Design review of a minibinder against Cas5

The target was the CRISPR-associated protein Cas5.

Target sequence: MKVCIMEAFQFEIEGNWGHFKKPETNNNPLSHDIITKTALIGLVGAVLGIERTEMKGLFPVLSKDLLYSVKVVKPVKKISYGFISKEANNPTGKGSRKSFEFLKSPAFAIILSLYEEYAEKQSQKLFFEFKKSIFEECAIYTPILGWHNCPANLYYKSSGKIVGKGSDEFETNYFFSAKNHIPTPIDINGAFRVGFDRLPTYQNDDFWNCPDKYTDMIYLDSGQTLKVNGEYYVYEGMDISSHSIVEKCYMI

Starting binder sequence: VDFSKAKNGRLVLRATRDGRSYILDIDPESREVRIRYGAAVVEVPLNPARSDDIDEPSIQDALRFVDALIHRDLEDDFDLEEIEA

The two are predicted to dock like this:
């Protein structure tokens, strides 16, 4: 295990609805199963009250300077709603039918870390302001689960550091790489549930272009853990009650 | 195999590799793929990448992970054939 020191904290996010739009799905928008790095950076902007035009330039910077991991707190469930979309200039025309995919009652626990050695000073400032705002329960704009009509509640959980990095067997309930992590075999005595999500890892400043890079991720159903072999970080933190928290998780 | 059938109805496949055989039950109503090997059942929520169409790469990724979870194998793709339920 290598020594690796990075500032980090842990929080939860939940709401009635969520939508983490898959960029190529314009006519029938599909959602990712779990919160994306793009949505987390947008959340930083909302909590800190950063104007939309300023945020565009911050997405590529924060994509490079932040690492995150996520675990599912409630089962991932999706629903589709149909609606009619019409052009305002054509009142006699037929609308086009569209379907919008939502997450139902999404809930995630997140470890967010600053890649401090290489992070720009602006990213450092924003990270600590974001952490403080979650701790104090002070958001300037309404927090969201990906889309502005999906308001979110935020709960501070713990603060600490990434203290190590390894590449061996570890037990986790956080997401991991489909390509680079190998599970320890288990005897399945019933239904075992895992999900797959192809997550964007970098958001450029032109939201109309799709992300150039994706990572294939595996997430576990709420309450499940698995032993896997691969890369991980070690988070050591302390909750509000001064209890020690230790988590091993892959971060992207 | 015509994965577009899974968009609007149940699709049942047999996946075979190296003498191992899995049954996949793809059901858009439950929004899941169930991957069965003997008494073991692994449930995988549908998550098509770029449209609401199920794609073969996603199914092969799920199969490879489930195979590793049961047998610890890092293998190539499975042979797939549609079967009657």
């Amino acid at each position: 295990m290598k020594v690796c020191i990075m500032e980090a904290f842990q929080f939860e996010i939940e709401g009635n609805w969520g939508h983490f739009k898959k960029p190529e799905t314009n006519n029938n928008p599909l959602s990712h199963d779990i919160i994306t790095k793009t949505a987390l950076i947008g959340l930083v902007g909302a909590v800190l009250g950063i104007e939309r035009t300023e945020m565009k330039g911050l997405f590529p910077v924060l994509s490079k300077d932040l690492l995150y991991s996520v675990k599912v707190v409630k089962p991932v469930k999706k629903i589709s709603y149909g609606f009619i979309s019409k052009e305002a200039n054509n009142p006699t025309g037929k609308g086009s039918r569209k379907s919008f995919e939502f997450l139902k009652s999404p809930a995630f626990a997140i470890i967010l870390s600053l890649y401090e050695e290489y992070a720009e000073k602006q990213s450092q400032k924003l990270f600590f302001e974001f952490k403080k705002s979650i701790f104090e329960e002070c958001a300037i704009y309404t927090p969201i689960l990906g889309w502005h009509n999906c308001p979110a509640n935020l709960y501070y959980k713990s603060s600490g550091k990434i203290v190590g990095k390894g590449s061996d067997e570890f037990e986790t309930n956080y997401f991991f790489s489909a390509k680079n992590h190998i599970p320890t075999p288990i005897d399945i005595n019933g239904a075992f549930r895992v999900g797959f999500d192809r997550l964007p890892t970098y958001q450029n400043d032109d939201f109309w272009n799709c992300p150039d890079k994706y990572t294939d991720m595996i997430y576990l159903d709420s309450g499940q853990t698995l032993k896997v072999n691969g890369e991980y970080y070690v988070y050591e933190g302390m909750d509000i009650s001064s209890h020690s928290i230790v988590e091993k998780c892959y971060m992207i | 195999v015509d994965f577009s059938k899974a968009k609007n109805g149940r699709l049942v496949l047999r996946a075979t590799r190296d003498g191992r055989s899995y049954i996949l039950d793809i059901d858009p109503e439950s929004r899941e793929v169930r991957i069965r090997y003997g008494a073991a059942v692994v449930e995988v929520p549908l998550n098509p990448a770029r449209s609401d169409d199920i794609d073969e790469p996603s199914i092969q990724d799920a199969l490879r992970f489930v195979d590793a979870l049961i047998h610890r194998d890092l293998e190539d793709d499975f042979d797939l054939e549609e079967i009657e339920a």

All structures and effects on binding described here were computed, and none was measured in an experiment.

1. The first swap was I70L, in the binder's second helix, where isoleucine only grazed target P185 and I188. For this variant, predicted binding deteriorated relative to the starting design, which remained the parent. Leucine packed on target I188, but contacts shifted elsewhere: binder R31 lost its salt bridge to target E101, and binder N47 let go of target K22 and D33. These losses may have outweighed the added packing.

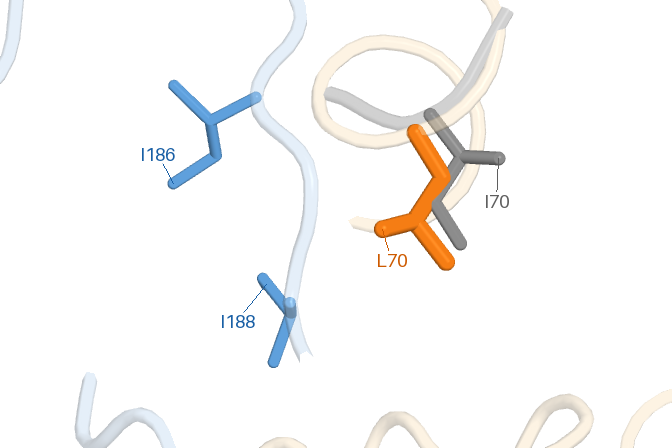
I70L near target I186 and I188, with the old side chain gray, the new one orange and target residues blue. In every panel, a dashed line is a polar contact in that particular model; some don't hold up in repeat predictions, and the text doesn't count them.

2. R50L replaced a binder loop arginine that formed a salt bridge with target E24. The modelled interaction suffered badly, and the swap was dropped. Leucine cannot pair with a carboxylate, but no reliable pose emerged to show whether that was the cause.

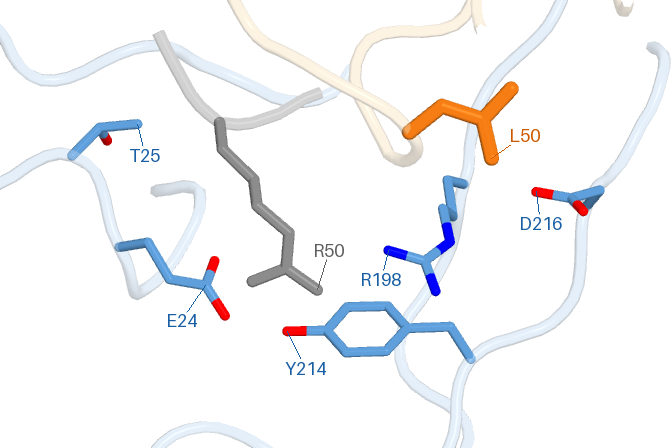
R50L overlaid on the parent's pose, with target E24, T25, R198, Y214 and D216.

3. L69Q altered a second-helix leucine that nestled among target P183, I186, I188, F192 and L226 and made a backbone hydrogen bond with I186. Engineered into the parent, it greatly loosened predicted binding and was discarded. The variant could not be placed with confidence, probably because a polar amide is costly to bury in so hydrophobic a pocket.

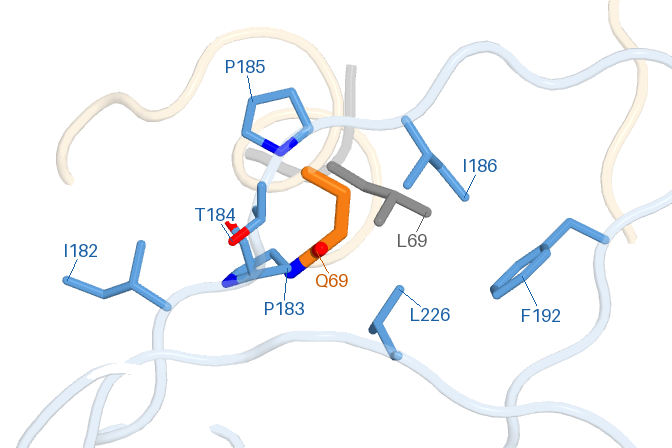
L69Q overlaid on the parent's pose, with target I182 through I186, F192 and L226.

4. N47H changed a binder loop asparagine that hydrogen-bonded to target K22, K78, D197 and the F196 backbone, and rested against D33. Binding was predicted to weaken, so the parent stood. Histidine hydrogen-bonded only to target D33, and binder P48 lost its backbone bond to target K22. The ring apparently could not match a compact amide that both donates and accepts hydrogen bonds.

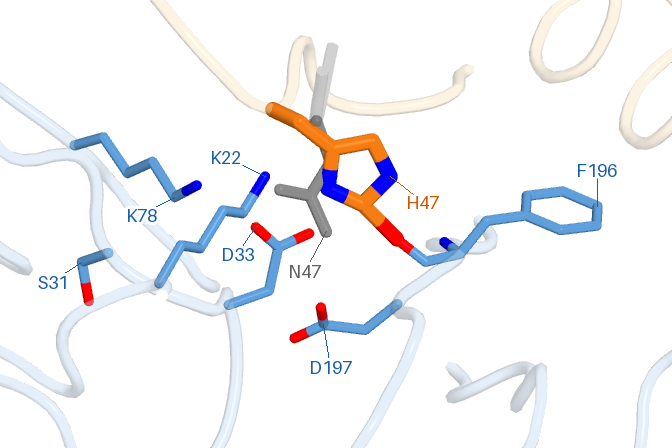
N47H among target K22, S31, D33, K78, F196 and D197.

5. A40S added a hydroxyl to an alanine in the binder's fourth strand that sat against target I188. The computed interaction suffered heavily, and the swap was set aside. Serine kept that packing and hydrogen-bonded to the I188 backbone, while binder N47 lost its bonds to target F196 and D197. Accommodating the hydroxyl may have disturbed the strand, though the contacts do not fully explain so large an effect.

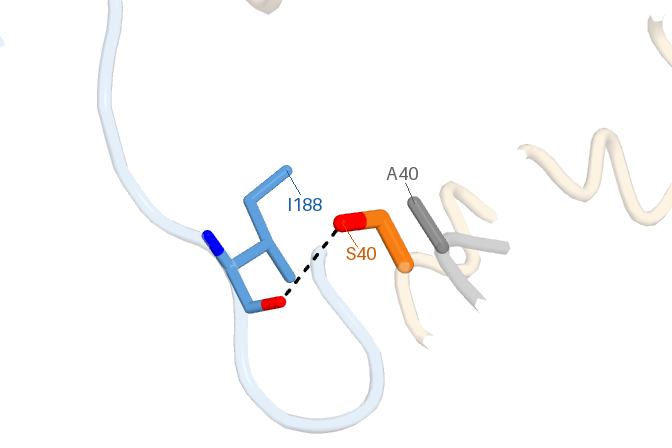
A40S beside target I188.

6. F65R replaced a second-helix phenylalanine lying against target F176, P183, V194, F196 and I218. It sharply loosened modelled binding and was not kept. No dependable pose was found. The likely reason was that a flexible, charged side chain suits this nonpolar surface far less well than a plain aromatic ring.

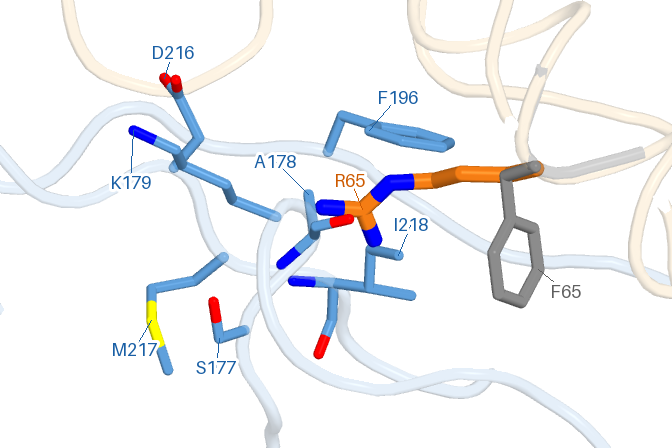
F65R overlaid on the parent's pose, with target S177 through K179, F196 and D216 through I218.

7. R50K put lysine in place of the loop arginine paired with target E24. Predicted binding deteriorated severely, leaving the parent unchanged. As with leucine, the pose was uncertain. Keeping the positive charge was evidently not enough, and the contacts offered no further explanation.

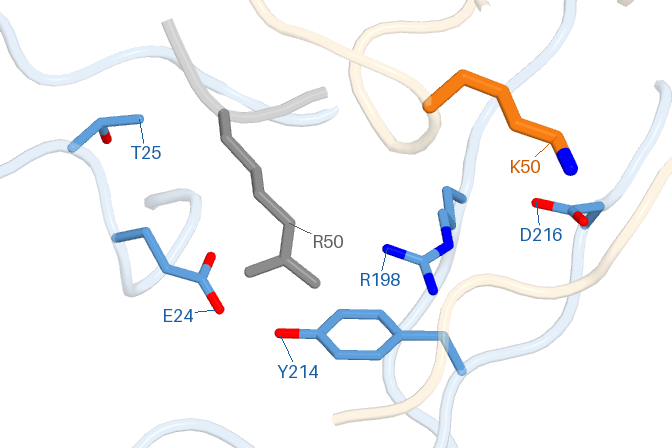
R50K overlaid on the parent's pose, with target E24, T25, R198, Y214 and D216.

8. F65Y added a hydroxyl to the ring that contacted target F176, P183, V194, F196 and I218. The predicted interaction suffered greatly, and phenylalanine stayed. Tyrosine held most of that packing but lost F176, while binder A62 came off target F196 and binder L69 stopped packing on target I186. Together with F65R, this suggested a snug site with little tolerance for extra length or polarity.

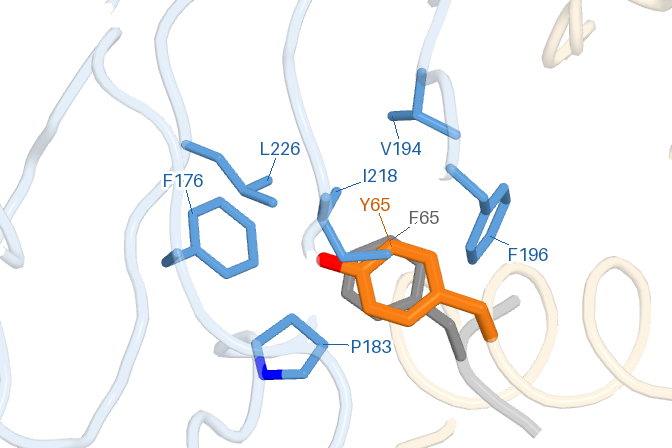
F65Y among target F176, P183, V194, F196, I218 and L226.

9. N47Y introduced an aromatic side chain where asparagine had bonded to target K22, K78, F196 and D197. In the model it loosened binding drastically, and it was rejected. Tyrosine merely leaned on target K78, and the salt bridge from binder R31 to target E101 disappeared. A bulky ring seemed unable to serve this cluster of polar partners.

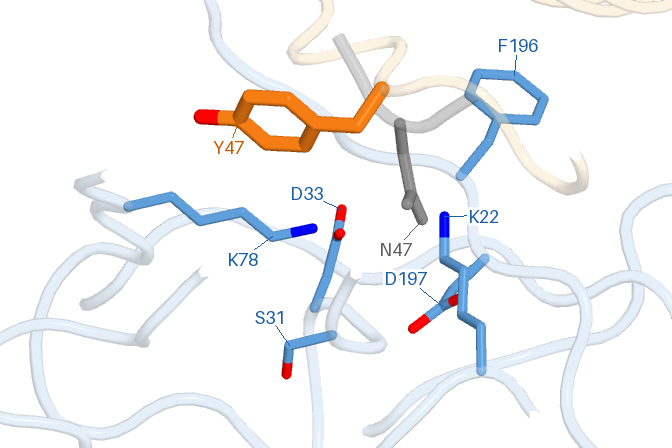
N47Y among target K22, S31, D33, K78, F196 and D197.

10. A40Y enlarged the fourth-strand alanine that touched target I188. Binding was expected to deteriorate steeply, so alanine was retained. The variant had no convincing pose. Since serine had also fared badly, the position probably had room for little beyond a methyl group.

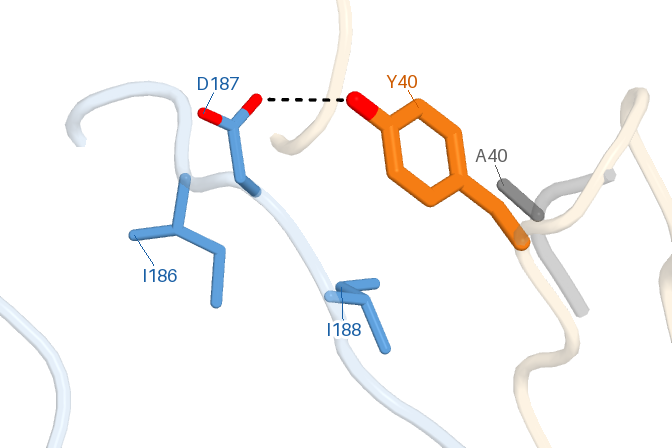
A40Y overlaid on the parent's pose, with target I186, D187 and I188.

11. N47A removed the loop amide that linked the binder to target K22, K78, F196 and D197. The modelled interaction suffered severely, and the starting design was still the parent. Alanine only brushed target K22, and the binder shifted position. With small and large replacements both losing ground, asparagine's hydrogen bonds were the likely source of its value.

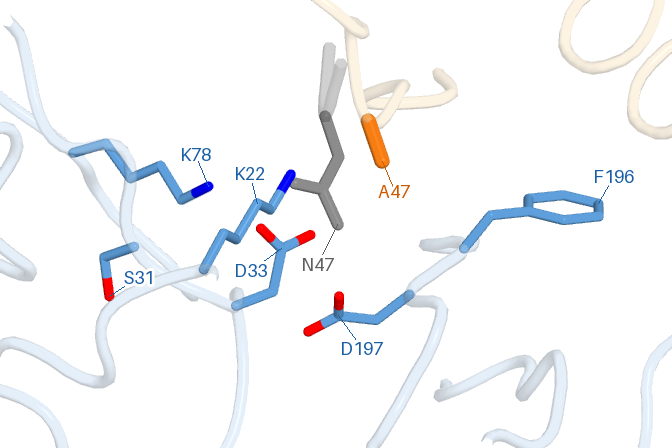
N47A among target K22, S31, D33, K78, F196 and D197.

12. P45R replaced a proline in the binder's fourth strand that made only glancing contact with target R193, V194, G195 and Y219. It tightened predicted binding, and the variant became the parent. R45 formed backbone-to-backbone hydrogen bonds with target V194 and F196, and its side chain reached the backbone of target V76. Binder V44 and L46 gained packing on target V194 and F196, respectively, although binder N47 lost a bond to the F196 backbone. Proline lacks a backbone NH, so replacing it probably let the strand pairing extend. That apparently outweighed the like charges now close together, binder R45 near target R193 and binder R31 near target K78. No other swap here separated arginine's contribution from the removal of proline.

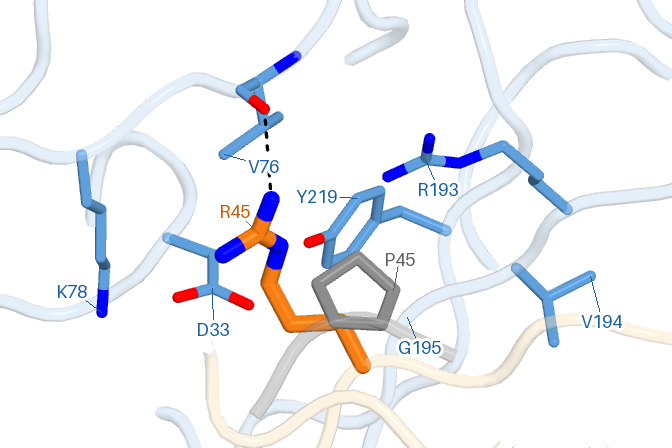
P45R with target D33, V76, K78, R193 through G195 and Y219.

13. R50D, made on the P45R parent, reversed the charge of the loop residue paired with target E24. Predicted binding persisted essentially unchanged, and the swap was not adopted. Aspartate sat near the like-charged E24, so the salt bridge appeared dispensable in this parent. The extended strand pairing may have made the loop less critical, but the contacts did not explain why leucine and lysine had cost so much earlier.

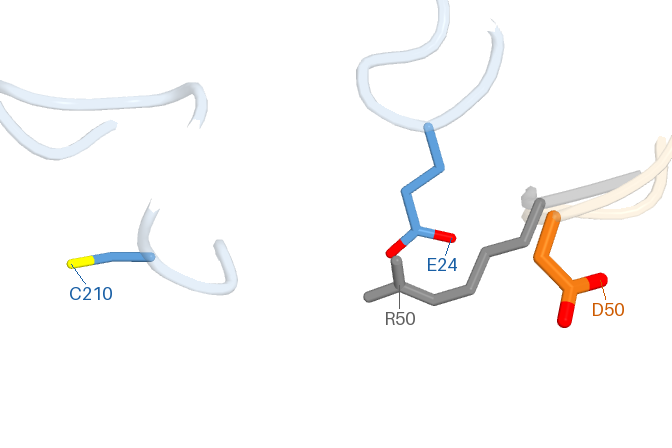
R50D with target E24 and C210.

14. R72G removed a side chain that packed on target P185 from the loop after the binder's second helix. The computed interaction benefited, and the swap was carried forward alongside P45R. Glycine scarcely reached P185, and binder F65 lost a contact with target L226, so the contacts did not account for the gain. Glycine may have eased the turn out of the helix.

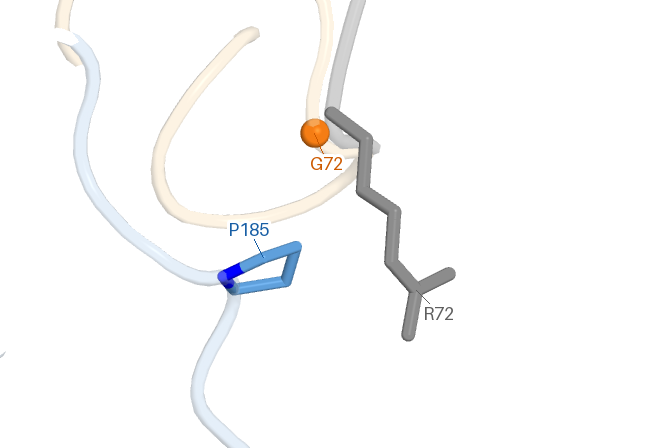
R72G beside target P185.

15. I26V shortened a residue in the binder's second strand that had no consistent contact with the target. It preserved predicted binding at about the parent's level and was not taken up. Valine also stayed clear of the target, which probably explained why this conservative swap mattered so little.

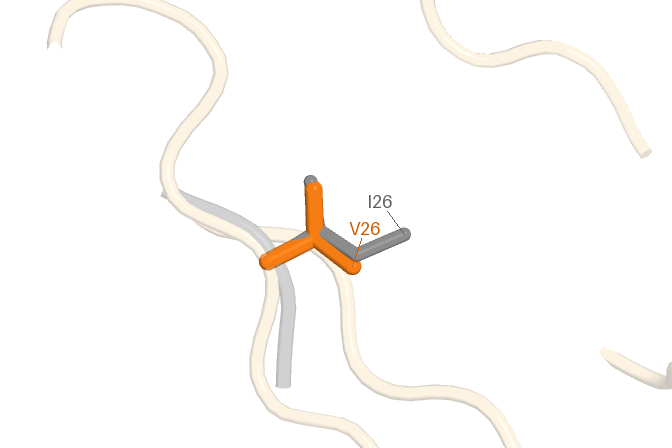
I26V, with no target residue close enough to be drawn.

The best design overall was P45R/R72G, which had a confidently modelled interface and better predicted binding than the starting design.

Final binder sequence: VDFSKAKNGRLVLRATRDGRSYILDIDPESREVRIRYGAAVVEVRLNPARSDDIDEPSIQDALRFVDALIHGDLEDDFDLEEIEA

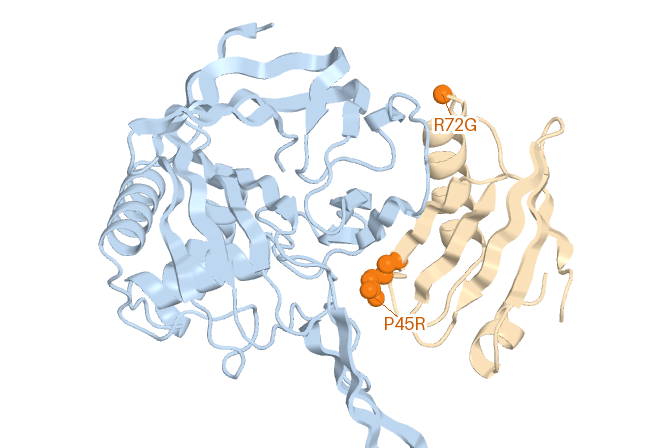
The final complex, with the target pale blue, the binder pale orange and side chains that differ from the start as orange spheres.

The predictions favored a binder whose fourth strand paired with the target backbone at F192, V194 and F196, through binder V41, E43 and R45, with no proline at position 45. Beside that strand, they favored nonpolar helix residues: binder F65 on the target patch around F176, V194 and F196, and binder L69 in the pocket around I186, F192 and L226. Binder position 40 did best as alanine against target I188, and position 47 as asparagine among target K22, D33 and D197. Salt bridges from binder E32 and E43 to target R193, and from binder R31 to target E101, were present at start and finish but were not tested directly.

At the edges, the predictions preferred isoleucine to leucine at binder position 70 and glycine to arginine at 72. Position 50 called for caution, since it tolerated aspartate after P45R but neither leucine nor lysine before it. The changes to avoid were polar groups at 65 or 69, a hydroxyl or added bulk at 40, and loss of the amide at 47.